A protein surface that mixes charged side chains with oily and aromatic ones poses an awkward chemical problem. A binder has to cover the greasy parts closely without stranding a charge away from water or from a partner. This site, built from helices and loops, belongs to an HD-GYP domain-containing protein from unclassified Armatimonadota, and the binder was a nanobody.

The target sequence: MGMERTDRGELQRAYQQTIDALVTAAGQRDRTAEGHSLRVTRYSMAIGRALELAVVDLTNLKYAAGLHDIGKVAISRKILNKLGKLTNEEFAIMKQHSTMAIRILEKVDGLRGAVPLIKHHHERFDGKGYPDALAGSAIPLGSRIIAVAEAFDILTSDVPWRDALDQKSALEEMGACAGTQFDPQLVAAFRTALDGGFVER

The starting nanobody: QVQLVESGGGLVQAGGSLRLSCAASGFISGFSDMAWYRQAPGKEREWVAAIIGFSGSLKYADSVKGRFTISRDNAKNTVYLQMNSLKPEDTAVYYCYVLGSIEYWGQGTQVTVSA

Co-folded model of the target and the binder:
């Protein structure tokens, strides 16, 4: 009786520790000290809070944003080991990187709500994305949120040939793609959250 | 994901021209920057030319300005580097590069410029 409840509590803690370890490992493979995955998570959560998502949905969003690239690391190591040009078949496997994350995470029960969000975070609002070419509201809301957050991080990051855009300029570029690449409501929600000072970089 | 395959390298005399091509097999986000890097023997890999994804703006390293032109053909999913007025110091392996959520690199193509 008491042992089963204690075991359940210990399993939940070990489970949370496993999730935290996976998120940490994914973040440590980012290119920057601040971590791409950490910033995408912060931006995603700001949008989710602005939409007043329920705690369960915010939790799923947090895990999905933090883990959205975990499958890419596995594919990258396989590609590096192959030394050479990918075949068309190997490229098809690379196109499935969001789907590969499902295979890694399906074994962790508390991540089931996050799995569809990770699977579809490269879908485009206009239906020209992958893996399933979902369009509009057929794309899970958390996936649409992560797509906005990810694009913003790319635009606001330095590279050798250009400085990071400031927030206003990045949002203007993303606004030009509202209705095609991005959900227009989410671009607007993110702008409001940024203007209100609810997002740290 | 993206696979990048360069072609068009070779041996050319100083003052000559080459055109490099980079065929991308896969979806490239509209915000992804595309670039060419080069690496000469014993030197660090260096950026040469880039297309900024969101604006289409073209950027060049000082050492190649006025001689090199980067362009893309979206219908063919291909990036080009036109190299004119080549100098022996342009001798290097040239790499195609795409900045998405991670970095994608091609295998490289050798350019050798003889005196």
């Amino acid at each position: 009786m008491g042992m089963e409840r204690t075991d359940r509590g210990e399993l939940q803690r070990a489970y949370q520790q496993t999730i935290d370890a996976l998120v940490t490992a994914a973040g440590q493979r980012d290119r920057t000290a601040e971590g791409h995955s950490l910033r995408v998570t912060r931006y995603s959560m700001a949008i989710g809070r602005a939409l007043e998502l329920a705690v369960v949905d915010l939790t799923n969003l947090k895990y999905a944003a933090g883990l959205h690239d975990i499958g890419k690391v596995a594919i990258s190591r396989k590609i590096l080991n192959k030394l050479g040009k990918l075949t068309n078949e190997e490229f098809a496997i690379m196109k499935q990187h969001s789907t590969m994350a499902i295979r890694i995470l399906e074994k962790v029960d508390g991540l089931r709500g996050a799995v569809p969000l990770i699977k579809h975070h490269h879908e485009r609002f206009d239906g020209k994305g992958y893996p399933d070419a979902l369009a509009g509201s057929a794309i899970p809301l958390g996936s649409r949120i992560i797509a906005v957050a990810e694009a913003f991080d790319i635009l606001t990051s330095d590279v050798p040939w250009r400085d990071a855009l400031d927030q206003k300029s990045a949002l203007e570029e993303m606004g030009a793609c509202a209705g095609t690449q991005f959900d227009p409501q989410l671009v607007a929600a993110f702008r409001t959250a940024l203007d209100g000072g609810f997002v740290e970089r | 994901q993206v696979q990048l395959v360069e072609s068009g390298g070779g041996l050319v005399q100083a003052g000559g021209s080459l055109r490099l091509s980079c065929a991308a097999s896969g979806f490239i986000s509209g915000f992804s920057d595309m670039a060419w890097y080069r690496q000469a023997p014993g030197k660090e890999r260096e950026w040469v030319a880039a297309i900024i994804g969101f604006s289409g703006s073209l950027k060049y390293a000082d050492s190649v300005k006025g001689r090199f032109t980067i362009s893309r053909d979206n219908a063919k999913n291909t990036v080009y580097l036109q190299m004119n007025s080549l100098k022996p110091e342009d001798t290097a392996v040239y790499y195609c590069y795409v900045l998405g959520s991670i970095e994608y690199w091609g295998q490289g193509t050798q350019v050798t410029v003889s005196a």

Every structure and every effect on binding below was computed, and none was measured. Residues are numbered sequentially along each chain, with no antibody numbering scheme. In each round a script edited the parent, meaning the best nanobody so far, and the variant was compared with that parent.

Round 1 made F31K/A35M in CDR1. The binder's F31 had rested against target L155, E173, M174, C177, Q181 and F182, and its A35 against target W161. With these edits, predicted affinity decreased, and the pair was dropped. The model could not place the variant reliably. A charge in a largely oily pocket could explain that, as could crowding beside W161.

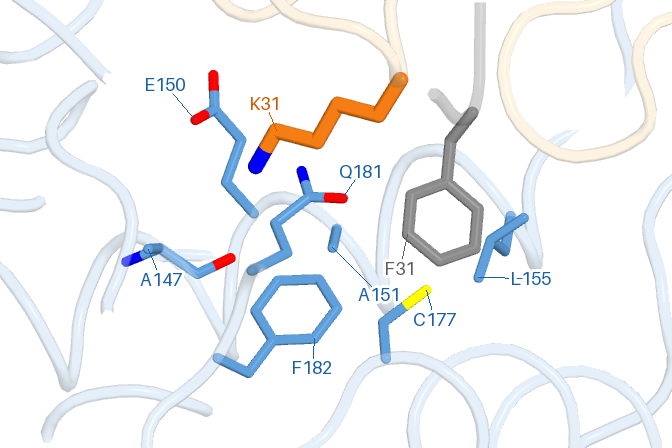
F31K among target residues including L155, C177 and F182, with the old side chain in gray, the new one in orange and the target in blue. Each close-up shows one of several predicted models, with close polar atoms joined by dashes; the description keeps to bonds found in a majority of the models.

Round 2 tried G26K/I52L. The binder's G26, in CDR1, had no consistent partner, while I52, in CDR2, lay against target R162. Given this pair, the model expected diminished binding and offered no dependable pose. Losing glycine's flexibility or moving isoleucine's branch might have mattered, but the contacts did not say which.

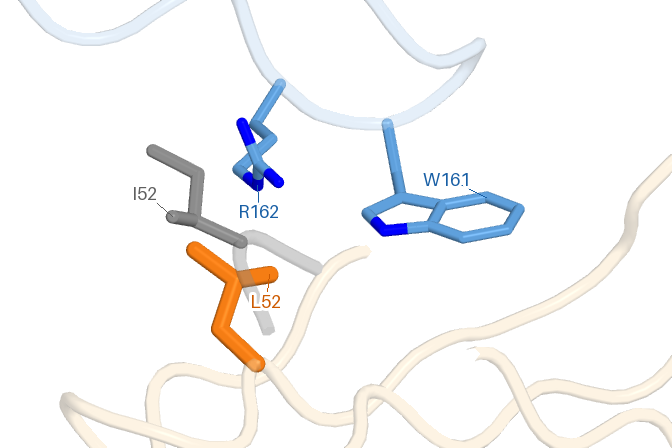
I52L beside target W161 and R162.

Round 3 made D33I alone. This CDR1 aspartate had packed against and hydrogen-bonded to target W161, and formed a salt bridge with target R162. Per the model, the edit probably lowered affinity, and the placement became uncertain. Isoleucine is not much larger than aspartate but can make neither polar interaction, which suggested that the chemistry here mattered more than filling space.

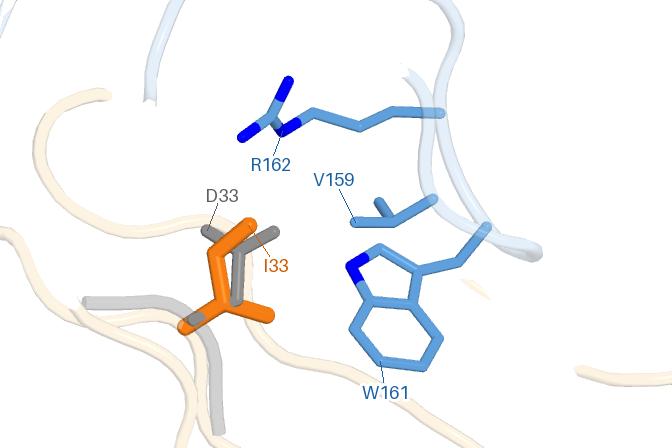
D33I, laid onto the parent's pose, near target V159, W161 and R162.

Round 4 combined D33F/A35M, changing two binder residues that touched target W161, the first also paired with R162. Computed affinity moved downward, with no trustworthy pose. Losing the aspartate's polar interactions was a plausible cause, though the added bulk at either position could have contributed.

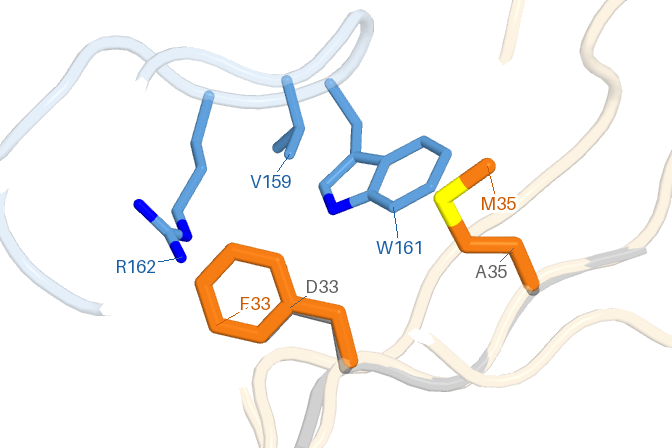
D33F/A35M, laid onto the parent's pose, near target V159, W161 and R162.

Round 5 turned to CDR3 with S101G, removing a serine that leaned on target E150. Predicted affinity stayed about where it was, so the parent was retained. The pose shifted, and the glycine only grazed target H36, E150 and I154. The serine side chain had apparently been contributing little.

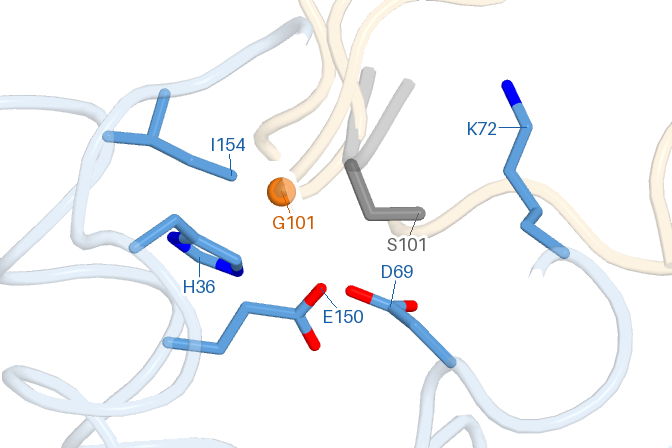
S101G near target H36, E150 and I154.

Round 6 paired F31D/I52V, replacing the binder's ring in the target's L155 and F182 pocket and shortening its contact with target R162. The model expected weaker binding and could not settle on an arrangement. Burying a carboxylate among oily side chains seemed the likelier problem, although this round did not separate the edits.

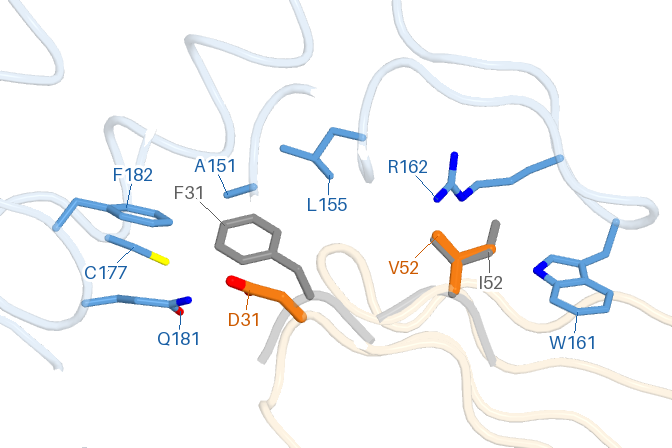
F31D/I52V, laid onto the parent's pose, near target L155, R162, C177 and F182.

Round 7 made F31L/Y97H. Besides the pocket-filling F31, this changed a CDR3 tyrosine that lay against target W161. According to the model, affinity probably fell, and no reliable complex emerged. Leucine kept the oiliness and histidine kept a ring, but both were smaller than what they replaced, so either might have loosened the fit.

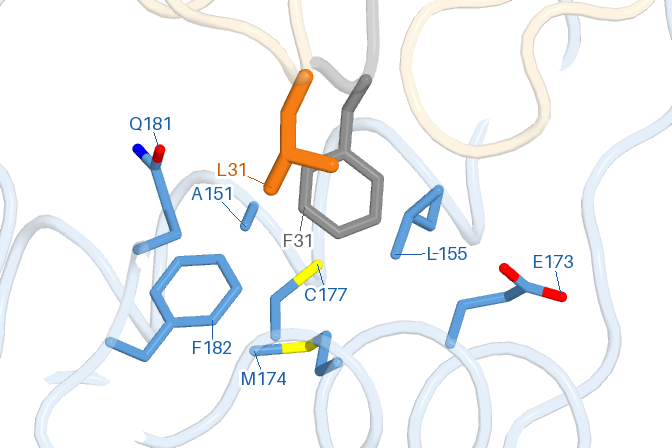
F31L among target L155, M174, C177 and F182.

Round 8 tested L99G, at a CDR3 leucine that only brushed target R31 and V159. Under this edit, modelled affinity hardly moved, and the parent kept its leucine. The glycine had no lasting contact with the target. In this pose there had evidently been little to lose.

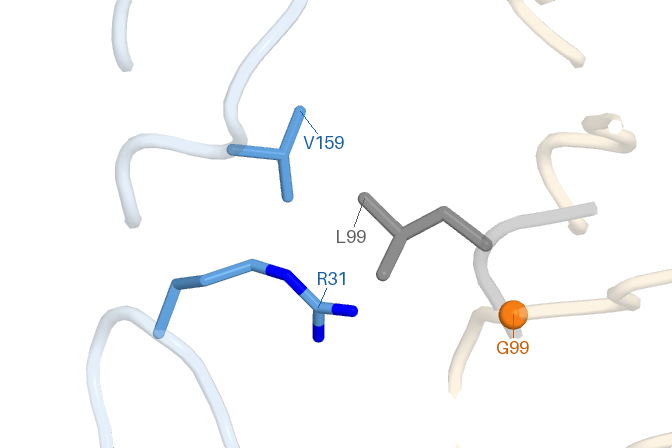
L99G near target R31 and V159.

Round 9 returned to the binder's serine beside target E150 with S101M. Affinity was predicted to decrease, and the model lost its confidence in the pose. Since glycine had been tolerated, the missing hydroxyl was an unlikely cause. The long, flexible methionine may have fitted poorly.

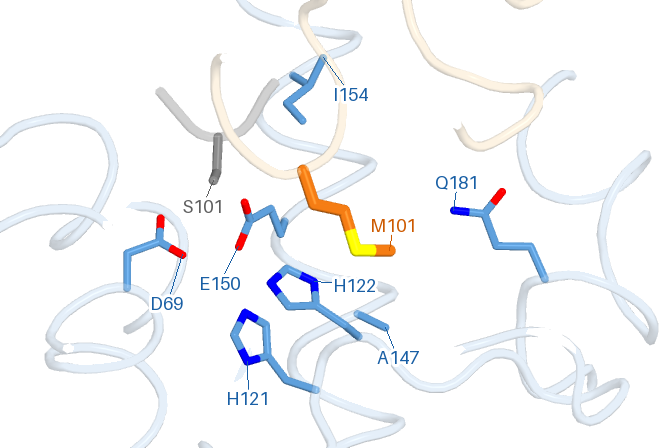
S101M near target H122, A147, E150 and I154.

Round 10 made S101L/E103W in CDR3, where the serine had touched target E150 and the glutamate target R31. Given these edits, the model expected improved binding, and the variant became the parent. The pose shifted. The binder's W103 settled against target G71, K72 and S98, its L101 lightly touched target K72, H122 and Y130, and its V2 gained contact with Y130. The broad tryptophan ring may have supplied useful packing, or the pair may have reseated the loop. Neither edit could be credited alone.

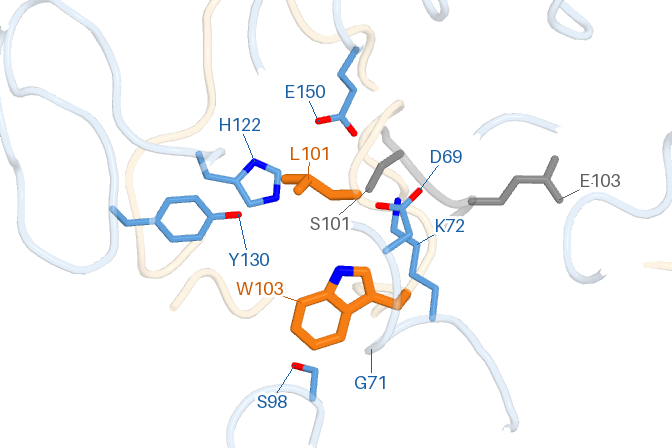
S101L/E103W near target G71, K72, S98, H122 and Y130.

Round 11 applied A50L to the new parent, enlarging a CDR2 alanine that touched target W161. Per the model, this probably lowered affinity sharply, leaving no credible pose. The binder's A35, Y37, W47, A50, K59 and Y97 had surrounded that tryptophan from the start. A leucine likely took up room the target's ring needed.

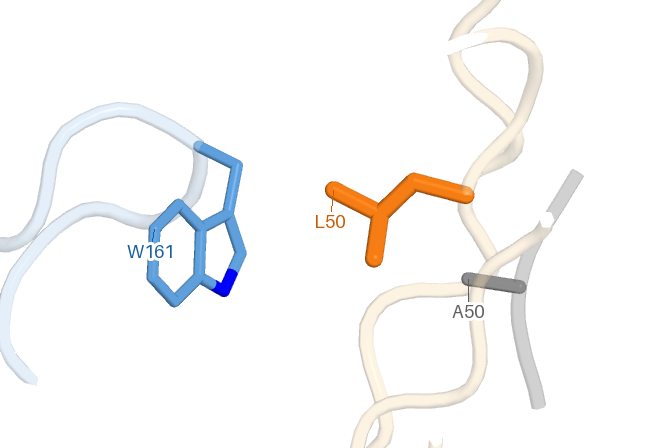
A50L beside target W161.

Round 12 tried D33S/F54L. The binder's aspartate had engaged target W161 and R162, and its CDR2 phenylalanine had covered target L155, R162, L165 and E173. Computed affinity moved far downward, and the docking was uncertain. Serine could not keep the salt bridge and leucine offered no flat face to the arginine, so R162 may have lost support from both.

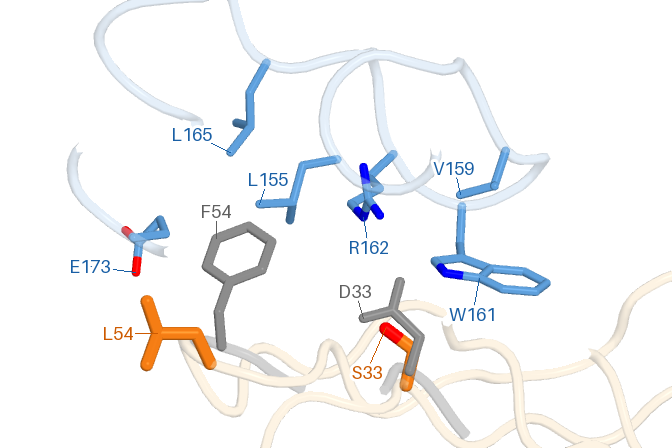
D33S/F54L, laid onto the parent's pose, near target L155, W161, R162 and L165.

Round 13 made L101F, at the binder's leucine that skimmed target K72, H122 and Y130. Predicted affinity dropped steeply, without a dependable pose. Light contact evidently did not mean spare room. Taken with the methionine result, this suggested a space that was particular about shape and poorly suited to a rigid ring.

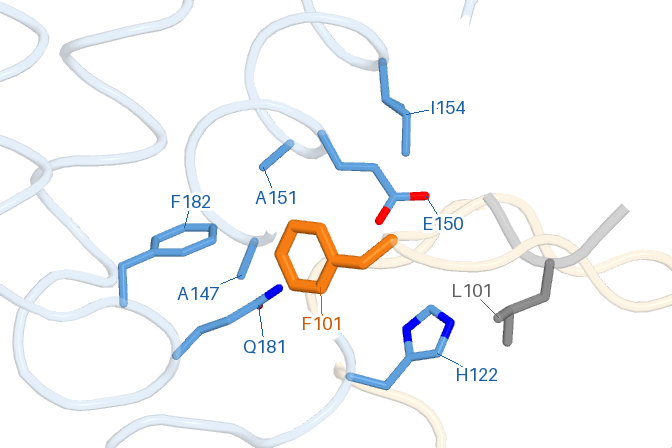
L101F, laid onto the parent's pose, near target H122, A147, E150 and I154.

Round 14 combined F31D/L101S. In this parent, the binder's F31 touched target A151 as well as its earlier pocket partners, while L101 sat loosely near target H122. The model expected greatly diminished binding and could not position the nanobody with confidence. A charge in the pocket was again suspect, but the return to serine also prevented any clean assignment of blame.

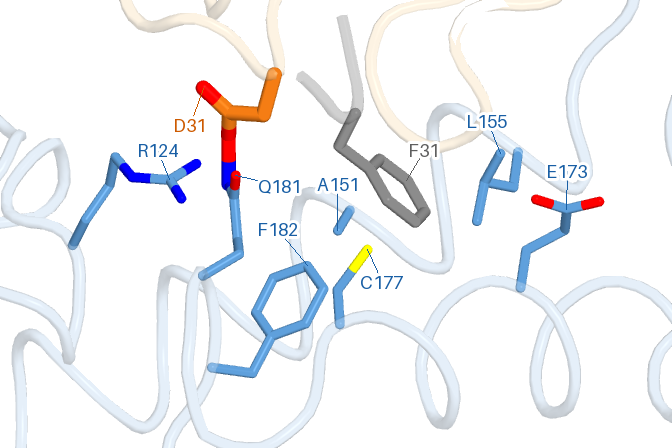
F31D among target A151, L155, C177 and F182.

Round 15 tested I52R, where the binder's isoleucine had lain along target R162. By the model's estimate, affinity probably fell a long way, and no convincing pose remained. A long, positive side chain next to the target's arginine could have repelled it or disturbed its salt bridge to the binder's D33.

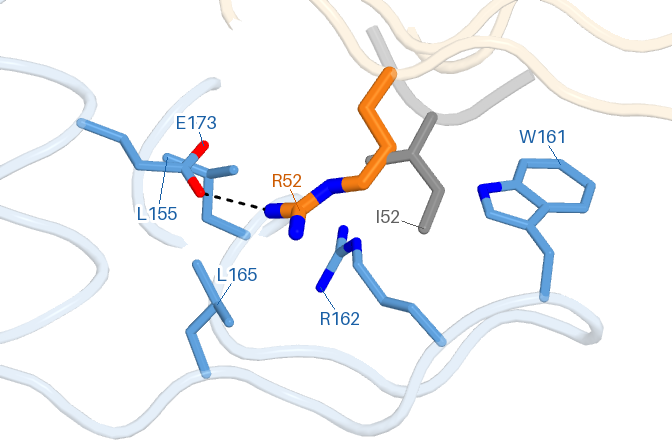
I52R near target W161, R162 and E173.

Round 16 made F31W/D33N, altering the binder's ring in the L155 and F182 pocket and its acid facing target W161 and R162. Under these edits, modelled affinity sank markedly, and the placement was unreliable. Both were chemically conservative, yet tryptophan may have overfilled the pocket, and asparagine lacked the charge for a salt bridge.

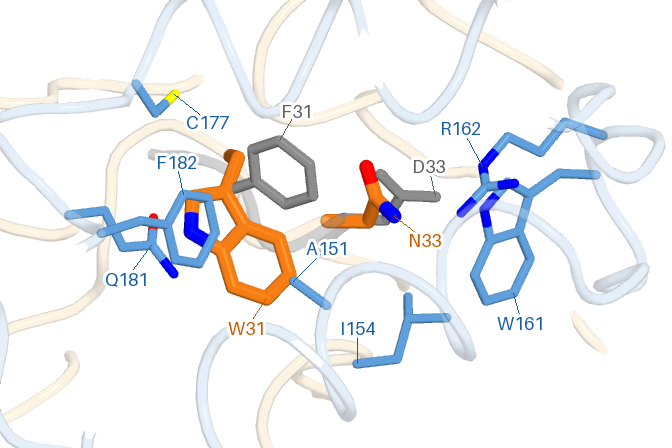
F31W/D33N, laid onto the parent's pose, near target A151, W161, R162 and F182.

Round 17 paired I52V/W103D. The binder's isoleucine had touched target R162, and its tryptophan target G71, K72 and S98. Predicted affinity stayed roughly level, so the parent stood. V52 still reached R162, and D103 lay against K72. Valine's acceptability here pointed toward F31D as the trouble in round 6. The tryptophan also looked replaceable, perhaps because an acid suited the neighboring lysine.

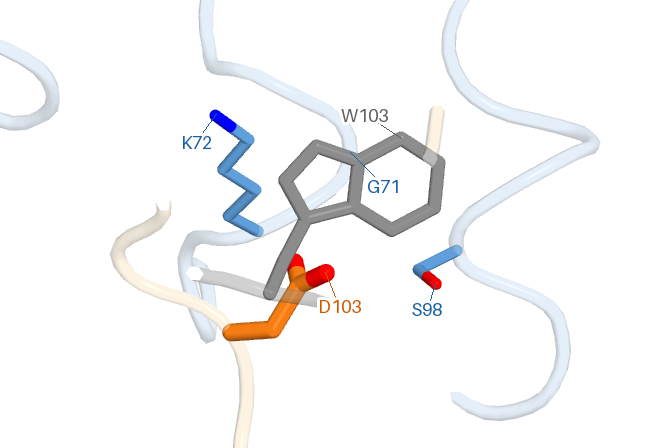
W103D near target G71, K72 and S98.

Round 18 made I102D, at a CDR3 isoleucine that had only glanced off target K72. Given this edit, the model expected much improved binding, and the variant became the parent. The binder's D102 formed a salt bridge with target K72, hydrogen-bonded to Y130 and packed against H122. The pose shifted too: the binder's L101 now met target A147 and E150, its L99 traded target I154 for W161, and its V2 left Y130. An underused oily side chain had given way to one that matched its polar neighbors, which probably anchored the loop.

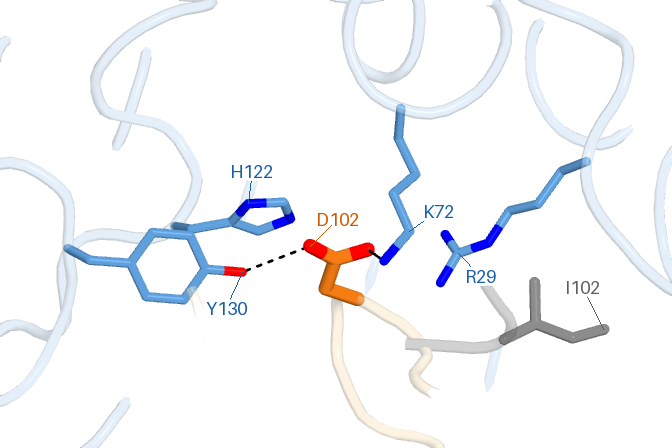
I102D, with the old binder laid onto the new pose, near target R29, K72, H122 and Y130.

That variant was the best overall. It carried S101L/I102D/E103W, had a confidently modelled interface and was predicted to bind far better than the starting nanobody.

The final sequence: QVQLVESGGGLVQAGGSLRLSCAASGFISGFSDMAWYRQAPGKEREWVAAIIGFSGSLKYADSVKGRFTISRDNAKNTVYLQMNSLKPEDTAVYYCYVLGLDWYWGQGTQVTVSA

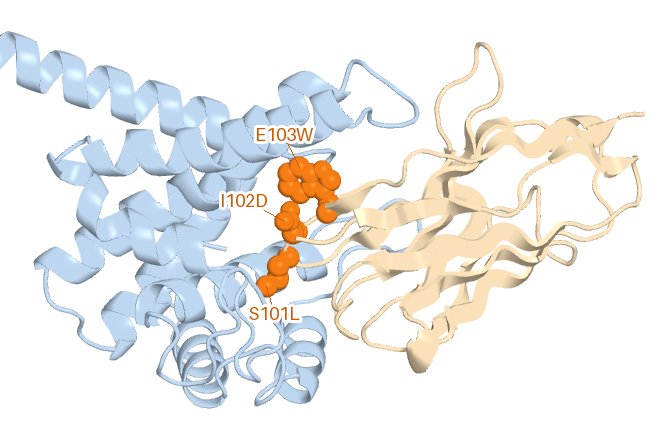
The whole final complex, with the target in pale blue, the binder in pale orange and the side chains that differ from the start as orange spheres.

The predictions favored a binder that cradled target W161 and gave R162 an acidic partner. That meant aspartate at binder position 33, a small alanine at 50, and a compact oily residue at 52, either isoleucine or, in one paired test, valine. They also favored keeping F31 in the target's A151, L155, C177 and F182 pocket, F54 across R162 and L165, and A35 and Y97 beside W161, although those binder positions were only ever changed alongside another.

In CDR3, the clearest predicted preference was for aspartate at 102, facing target K72, H122 and Y130. Leucine at 101 ended up against target A147, E150 and A151, while 103 appeared more forgiving, with tryptophan or aspartate beside K72. The predictions argued against removing the acid at 33, adding bulk at 50, placing arginine at 52, putting methionine or phenylalanine at 101 and, less directly, burying a charge at 31.